# Tuning an antibody against a LysR family regulator

The target is a LysR family transcriptional regulator from Burkholderiales, possibly a single domain of it: MELRHLRYFVAVAEELNFRRAAERVHIDQTPLSRTIRDLEEQWGVTLFVRAPRRLELTPAGIKLLVHARSLLIRLERTRCQVPPVCKHAS

The starting antibody Fv, numbered sequentially along each chain, is: VH: QVQLVQSGAEVKKPGASVKLSCKASGFTFTDYVMSWVRQAPGQGLEWMGEIDPEEGETNYAQKFQGRVTITADTSTSTAYMELSSLRSEDTAVYYCARNGEVSKPGSKGIVYYYFDSWGQGTLVTVSS VL: DIQMTQSPSSLSASVGDKVTITCHASQGIYTGVAWYQQKPGKAPKPLIYATDKLASGVPSRFSGGGSGADYTLTISSLQPEDFATYYCQQRENGVFTFGQGTKVEIK

Here is the predicted structure of the unmutated complex.
């Protein structure tokens, strides 16, 4: 699992829509959807369910979202320490 | 002024079907998912399924899969629920309800669901 | 499906009493619970959503809380109009489930 795939997951989880998430991370919807499916298969979990009107996170998806955000925040803080180059993202 | 007005009581024999209606007013019908929830006499609440009226997409509770059909007519702002192969244990009050969705600040991606408006209920009695 | 078990199934209380109703989920949940009040012959009425937020027009004597598998509804000072049946509700994996209900009766 690459850091990029975690960023893709977070985009889908926050948008609850593959098209909007794909726009946000600047890739096509098909490779985004494939990346999520591959992640689910690799881990043996379902992260999203399709419900009328939108995607929904499963319990496993919500757990991953909470941890993924924490990891991405910690990564950004580490990059700021070495060297101290920070974008606004904080 | 959100209102959900349901069709009248029904009496059915085992093996028949029933189709109930729920007319919405006071909001944009296609903006909300609509659910059906039933309550047998002296019992609790049981969710049956839901529909997105805009696309017609449905999601049914496993217990009712194969017997329930939920539809919507956007031209009349009316949701429908049809239950087939009725049994005596299907005797209940049937409610339509509008799905409410909220997010908390700082919890993007987590949606909290509830039923923010309910119809008055329709009694369906199944007896031989 | 996640089963929601309420405790107690019924209780008797006097006006002015503090009442606490619990709802236990069969596994930990992340999308919170909602609470409903139902009087005989009436549709349920939303009281609490997102675990701890009051629905429109609900008096401040009602409060909700909890996390994980355990959730509560509290009525800080019971009023005559609060004698009813109360239900908790959750949704995860695209499925709504309700607790079996708690009947609050006049002592």
């Amino acid at each position: 699992m690459e850091l990029r795939h975690l960023r893709y997951f977070v985009a889908v989880a926050e948008e609850l829509n593959f098209r909007r998430a794909a726009e946000r991370v600047h890739i096509d919807q098909t490779p985004l959807s494939r990346t999520i499916r591959d992640l689910e298969e690799q881990w043996g979990v379902t992260l999203f369910v399709r419900a009328p009107r939108r995607l929904e996170l499963t319990p496993a998806g919500i757990k991953l979202l909470v941890h993924a955000r924490s990891l991405l925040i910690r990564l950004e803080r580490t990059r700021c320490q070495v060297p101290p180059v920070c974008k606004h993202a904080s | 002024q959100v209102q959900l007005v349901q069709s009248g009581a029904e009496v059915k024999k085992p093996g028949a079907s029933v189709k109930l209606s729920c007319k919405a007013s006071g909001f944009t019908f296609t903006d909300y998912v609509m659910s059906w929830v039933r309550q047998a006499p002296g019992q609790g609440l049981e969710w049956m399924g839901e529909i997105d009226p805009e696309e017609g997409e449905t999601n049914y509770a496993q217990k009712f899969q194969g017997r329930v059909t939920i539809t919507a007519d956007t031209s009349t702002s009316t949701a429908y629920m049809e239950l087939s192969s009725l049994r005596s244990e299907d005797t209940a009050v049937y409610y339509c309800a509008r799905n409410g969705e909220v997010s908390k600040p700082g919890s993007k991606g987590i949606v909290y669901y509830y039923f923010d408006s309910w119809g008055q209920g329709t009694l369906v009695t199944v007896s031989s | 499906d996640i089963q929601m078990t309420q405790s107690p199934s019924s209780l008797s209380a006097s006006v002015g009493d503090k009442v606490t109703i619990t709802c236990h989920a069969s596994q930990g949940i992340y999308t919170g619970v909602a609470w409903y009040q139902q009087k005989p012959g009436k549709a349920p009425k939303p009281l609490i959503y997102a675990t701890d937020k009051l629905a429109s027009g609900v008096p401040s004597r009602f409060s909700g809380g909890g996390s994980g598998a355990d959730y509560t509804l509290t009525i800080s000072s019971l009023q005559p109009e609060d004698f009813a049946t109360y239900y908790c509700q959750q949704r995860e994996n695209g499925v709504f489930t309700f607790g079996q209900g708690t009947k609050v009766e006049i002592k």

The site centers on target residues V49 to P59. A loop presents P52 and R53 to VH, with R54 alongside, while E56 and P59 face VL. The long CDR-H3 also reaches target helices at E14, I62 and R69. Below, antibody residues carry a VH or VL label, and all others belong to the target. Both the structures and the binding effects are computed estimates, untested by experiment.

## CDR-H3 and the target helices

The first design combines VH N59->Y, VH K108->R and VH Y113->P. Originally, VH N59 rests against P52 and VH Y113 against E56. VH K108 contacts E14 and makes a backbone hydrogen bond to R69, but lies near the like-charged R24.

The design scores far below the start, which remains the working design. No reliable complex emerges. Proline at VH 113 could distort the loop, although any of the three substitutions might be responsible.

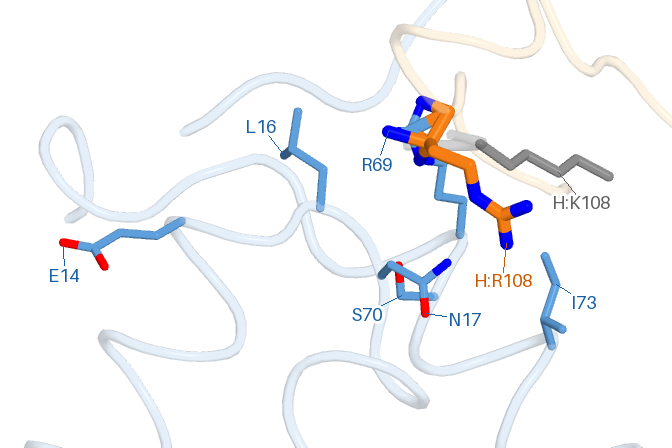
VH K108->R is shown near target E14 and R69, with the old side chain gray, the new one orange and target residues blue. Throughout, dashed lines are the polar contacts of just the one model drawn; only those that persist from model to model count as bonds in the text.

Next come VH S103->E, at a serine with no stable target contact, and VH K108->P, at the same lysine beside E14. Predicted affinity increases, and both enter the working design.

VH P108 keeps the E14 contact and the backbone bond to R69, while VH E103 only grazes E14. Proline may help by stiffening the loop and removing a positive charge near R24, but its effect cannot be separated from the glutamate's.

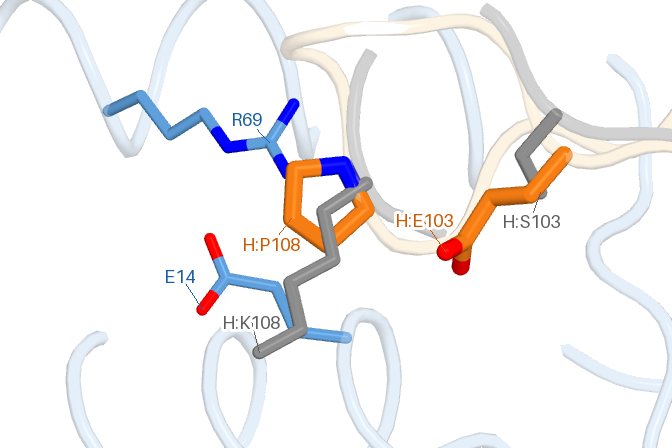
VH K108->P and VH S103->E are shown with target E14 and R69.

## CDR-L3 and the stretch from P52 to P59

VH T58->I, VH V111->A and VL N93->V all alter light contacts. VH T58 brushes P52, VH V111 brushes L16 and R54, and VL N93 skims V49, E56, T58 and P59.

The combination is computed to be strongly unfavorable and is dropped. Its binding position is uncertain, and such faint original contacts do not explain so large a loss.

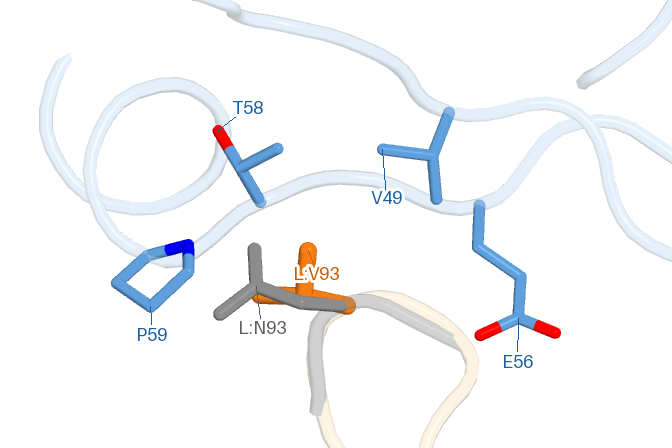
VL N93->V appears among target V49, E56, T58 and P59.

Another design joins VL N93->Y, at that loosely placed asparagine, with VH D52->N and VL I29->S. VH D52 lies against P52 and forms a salt bridge with R53, while VL I29 has no lasting contact. The set is predicted to boost binding and is carried forward.

VL Y93 now settles against T58 and P59, and VH N52 trades the salt bridge for a hydrogen bond to the P52 backbone. VL S29 makes no stable contact. VH V33 loses its contact with P52, and VL G94 its backbone bond to E56. Aromatic rings pair well with proline, so the tyrosine, the new hydrogen bond or both may outweigh these losses.

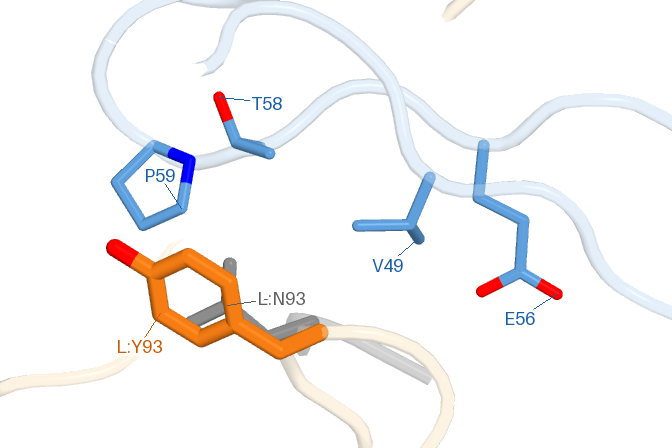
VL N93->Y is drawn with target V49, E56, T58 and P59.

## The CDR-H3 tip and its neighbors

VH P108->V and VH G109->A arrive with VL Y93->F. The proline contacts E14, the glycine sits lightly against A13, E14, L16 and L57, and the tyrosine covers T58 and P59.

Predicted affinity decreases sharply, so the working design stands. The antibody has no dependable placement. The loop tip may need the backbone shape that proline and glycine allow, though the lost tyrosine hydroxyl could also matter.

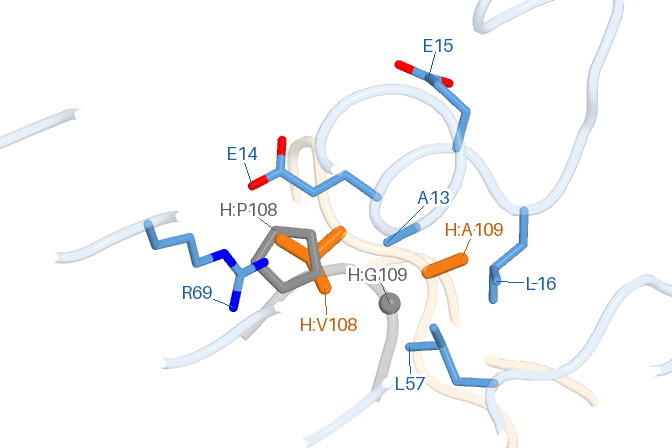
VH P108->V and VH G109->A are shown near target A13, E14, L16, L57 and R69.

The next substitutions are VH I51->T, VH N52->S and VH I110->P. VH I51 has no regular target partner, VH N52 bonds to the P52 backbone, and VH I110 just reaches I62 and L65. This design scores far below the working design and is set aside.

VH S52 still touches P52 but lacks the hydrogen bond, and VH T51 only grazes that proline. VH P110 lies against R54, and VH E101 loses a salt bridge to R53. The missing polar bonds may cost more than is gained by new contacts from VH E55 to R53 and from VH P108 to A13 and L65.

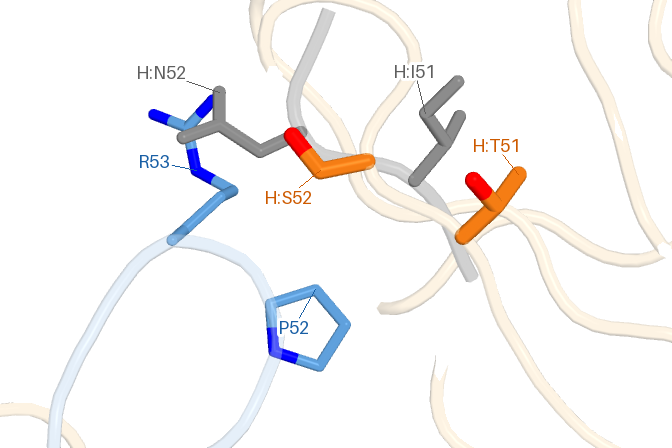
VH N52->S and VH I51->T appear beside target P52 and R53.

## The CDR1 loops and nearby contacts

VL Y30->Q replaces a ring lying against P59 and K63, while VL R91->E replaces the salt bridge partner of E56. The pair is predicted to diminish binding greatly and is not kept.

The bound arrangement is unresolved. Repulsion between VL E91 and E56 is a plausible cause, although the charge reversal is not tested alone.

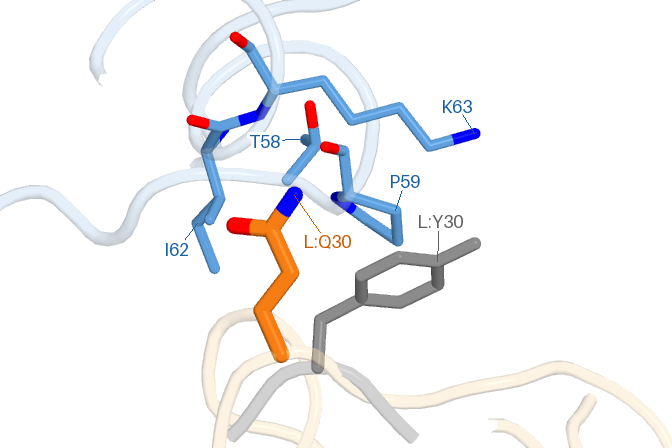
VL Y30->Q is overlaid on the earlier design's pose, near target P59, I62 and K63.

VH T30->E changes a residue that currently has no stable contact, and VL G94->Y changes one that skims V49 and E56. Together they are computed to be highly unfavorable, leaving the working design unchanged.

No convincing complex forms in the model. A bulky ring in place of glycine might crowd the target strand or reshape CDR-L3.

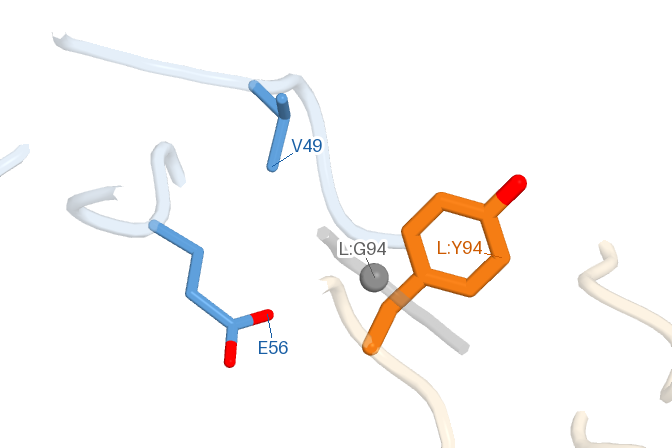
VL G94->Y is shown with target V49 and E56.

VH D31->L and VH V33->L accompany VL Y30->N. VH D31 grazes R53, VH V33 presses against it, and VL Y30 meets P59 and K63.

Predicted affinity decreases steeply, and none of the three is retained. With the antibody's position uncertain, crowding around R53 by the two leucines is only a guess.

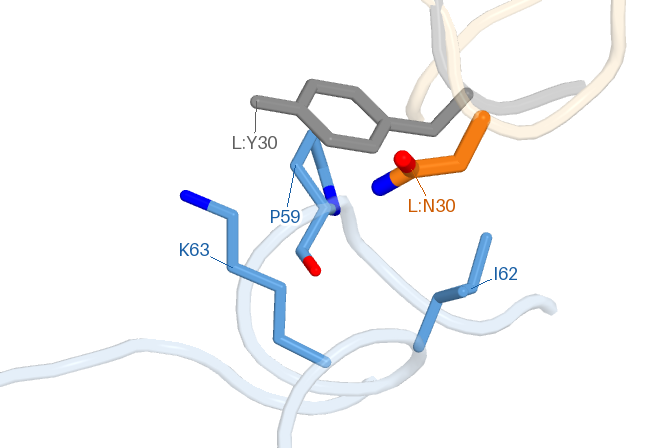
VL Y30->N is placed on the earlier design's pose beside target P59, I62 and K63.

VH D31->W, VH N52->Y and VH Y113->R alter, respectively, the faint R53 contact, the hydrogen bond to P52 and the ring against E56. The result scores far below the working design and is discarded.

There is no trustworthy bound structure to inspect. Two large aromatics may simply be too much for the space around P52 and R53.

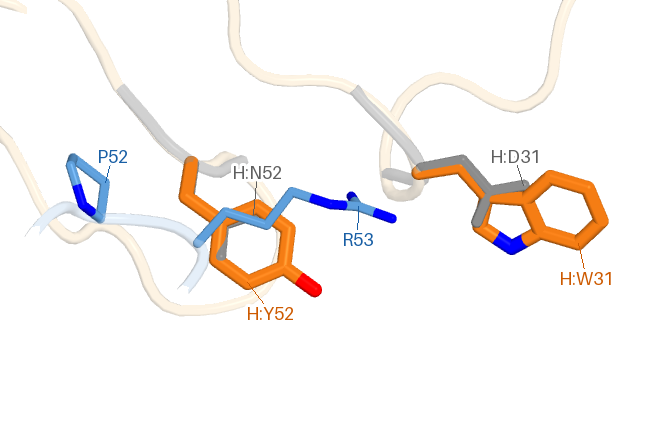
VH N52->Y and VH D31->W are superimposed on the earlier design's pose with target P52 and R53.

VH G100->E and VH F115->L change CDR-H3 residues without stable target contacts, while VL Y30->L replaces the ring on P59 and K63. This combination is predicted to boost binding and becomes the working design.

None of the new side chains consistently touches the target, so direct contacts do not explain the gain. Loop shape, or extra negative charge near an arginine-rich site, might contribute. The VL Y30 ring is evidently dispensable in this combination.

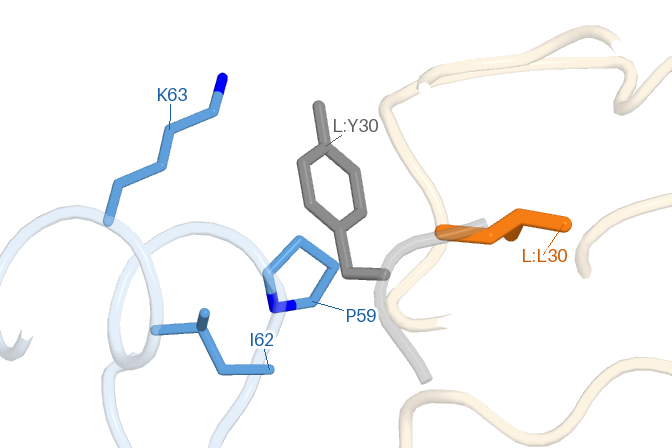
VL Y30->L is drawn near target P59, I62 and K63.

## Around P59 and the arginine pair

VH T58->V and VH S107->K change residues that brush P52 and R69, respectively, and VL Y93->I removes the ring from T58 and P59. The design is computed to be very unfavorable and goes no further.

The antibody shifts on the target. VH V58 still grazes P52, VH K107 finds no stable partner, and VL I93 only skims V49 and T58. Isoleucine may be a poor stand-in for a flat ring against P59, and R69 may repel the lysine.

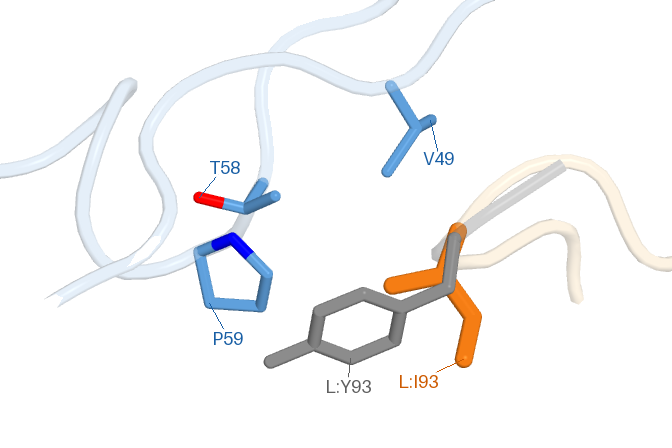
VL Y93->I appears with target V49, T58 and P59.

Two reversions, VH N52->D and VL Y93->N, come with VH E101->F. The outgoing residues supply the P52 hydrogen bond, the ring on T58 and P59, and salt bridges to R53 and R54. Predicted affinity decreases, and the working design holds.

VH D52 and VH D31 form salt bridges to R53, VH T30 regains its backbone bond there, and VH V33 returns to P52. However, VH F101 merely rests on R54, and VL N93 makes only glancing contacts. The recovered interactions apparently fail to repay those lost.

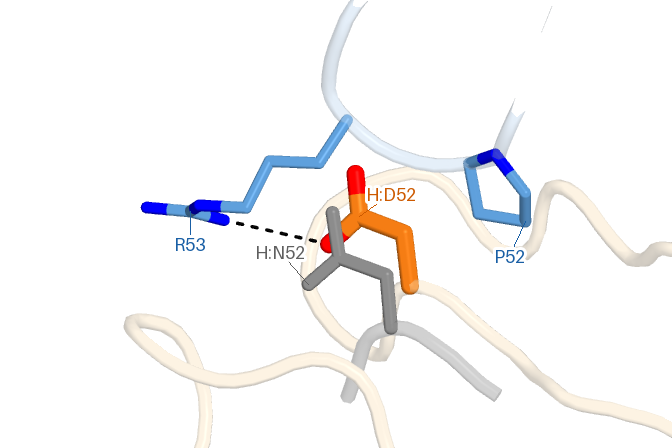
VH N52->D is shown beside target P52 and R53.

A related design repeats VH N52->D and VH E101->F, leaves VL Y93 in place, and adds VH E55->D at a position with no stable contact. It scores below the working design and is not adopted.

Again VH D52 pairs with R53, VH F101 lies on R54, and VH T30 and VH V33 recover their contacts. VH D55 remains unengaged. Because the loss persists with VL Y93 present, one or both shared substitutions probably contribute.

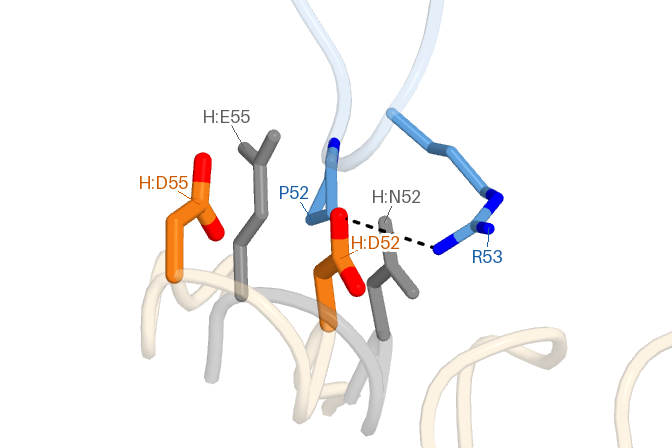
VH N52->D and VH E55->D are drawn with target P52 and R53.

## The strand at E56

VH P108->I, VL S29->R and VL R91->Y touch separate parts of the site. VH P108 contacts E14 and bonds to R69, VL S29 now grazes P59, and VL R91 pairs with E56.

The trio is predicted to diminish binding severely and is left behind. No clear binding position emerges. Tyrosine cannot replace the salt bridge, and losing the proline may also loosen CDR-H3.

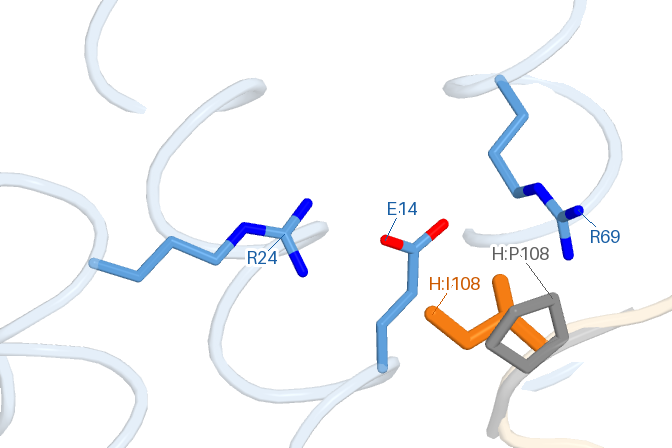
VH P108->I is laid onto the earlier design's pose near target E14, R24 and R69.

VL R91->Y then appears with VH D31->G and VH N59->V, changing the E56 salt bridge, a light touch on R53 and a contact with P52. Predicted affinity decreases greatly, and the working design stays.

The complex is again poorly defined. Every design that replaces VL R91 fares this way, suggesting that its charge matters, though other substitutions always accompany it.

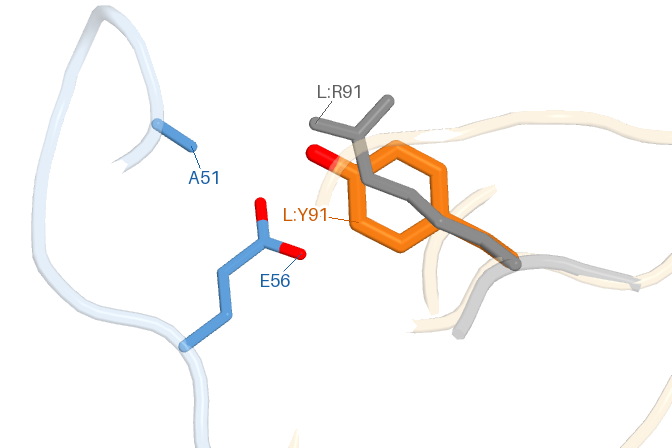
VL R91->Y is shown with target A51 and E56.

## The whole interface

The best design overall is: VH: QVQLVQSGAEVKKPGASVKLSCKASGFTFTDYVMSWVRQAPGQGLEWMGEINPEEGETNYAQKFQGRVTITADTSTSTAYMELSSLRSEDTAVYYCARNEEVEKPGSPGIVYYYLDSWGQGTLVTVSS VL: DIQMTQSPSSLSASVGDKVTITCHASQGSLTGVAWYQQKPGKAPKPLIYATDKLASGVPSRFSGGGSGADYTLTISSLQPEDFATYYCQQREYGVFTFGQGTKVEIK

It carries VH D52->N, VH G100->E, VH S103->E, VH K108->P and VH F115->L, plus VL I29->S, VL Y30->L and VL N93->Y. It scores far above the start, with a confidently modeled interface.

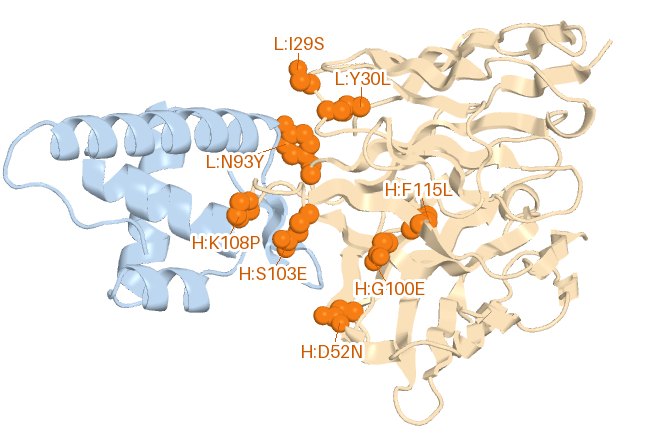
The final complex shows the target in pale blue, the antibody in pale orange and side chains that differ from the start as orange spheres.

Around P52, the predictions favor asparagine at VH 52 to bond with the target backbone, supported by VH E50, VH E57 and VH N59. They favor acids facing the arginine pair: VH E101 bridges R53 and R54, and VH E103 now also pairs with R54, while the compact VH V33 rests on R53.

At E56, the preferred partners are the positive VL R91 and the ring of VH Y113. Against P59, the models favor tyrosine at VL 93 beside VL E92. On the helices, they favor proline at VH 108 by E14 and R69, with VH I110 and VL T31 covering I62.

The predictions argue against removing the charge at VL 91 or VH 101, enlarging the glycines at VL 94 and VH 109, putting proline at VH 110 or VH 113, and adding bulk around P52 and R53. Each of these preferences is inferred from substitutions made in groups, so none is established for a single position alone.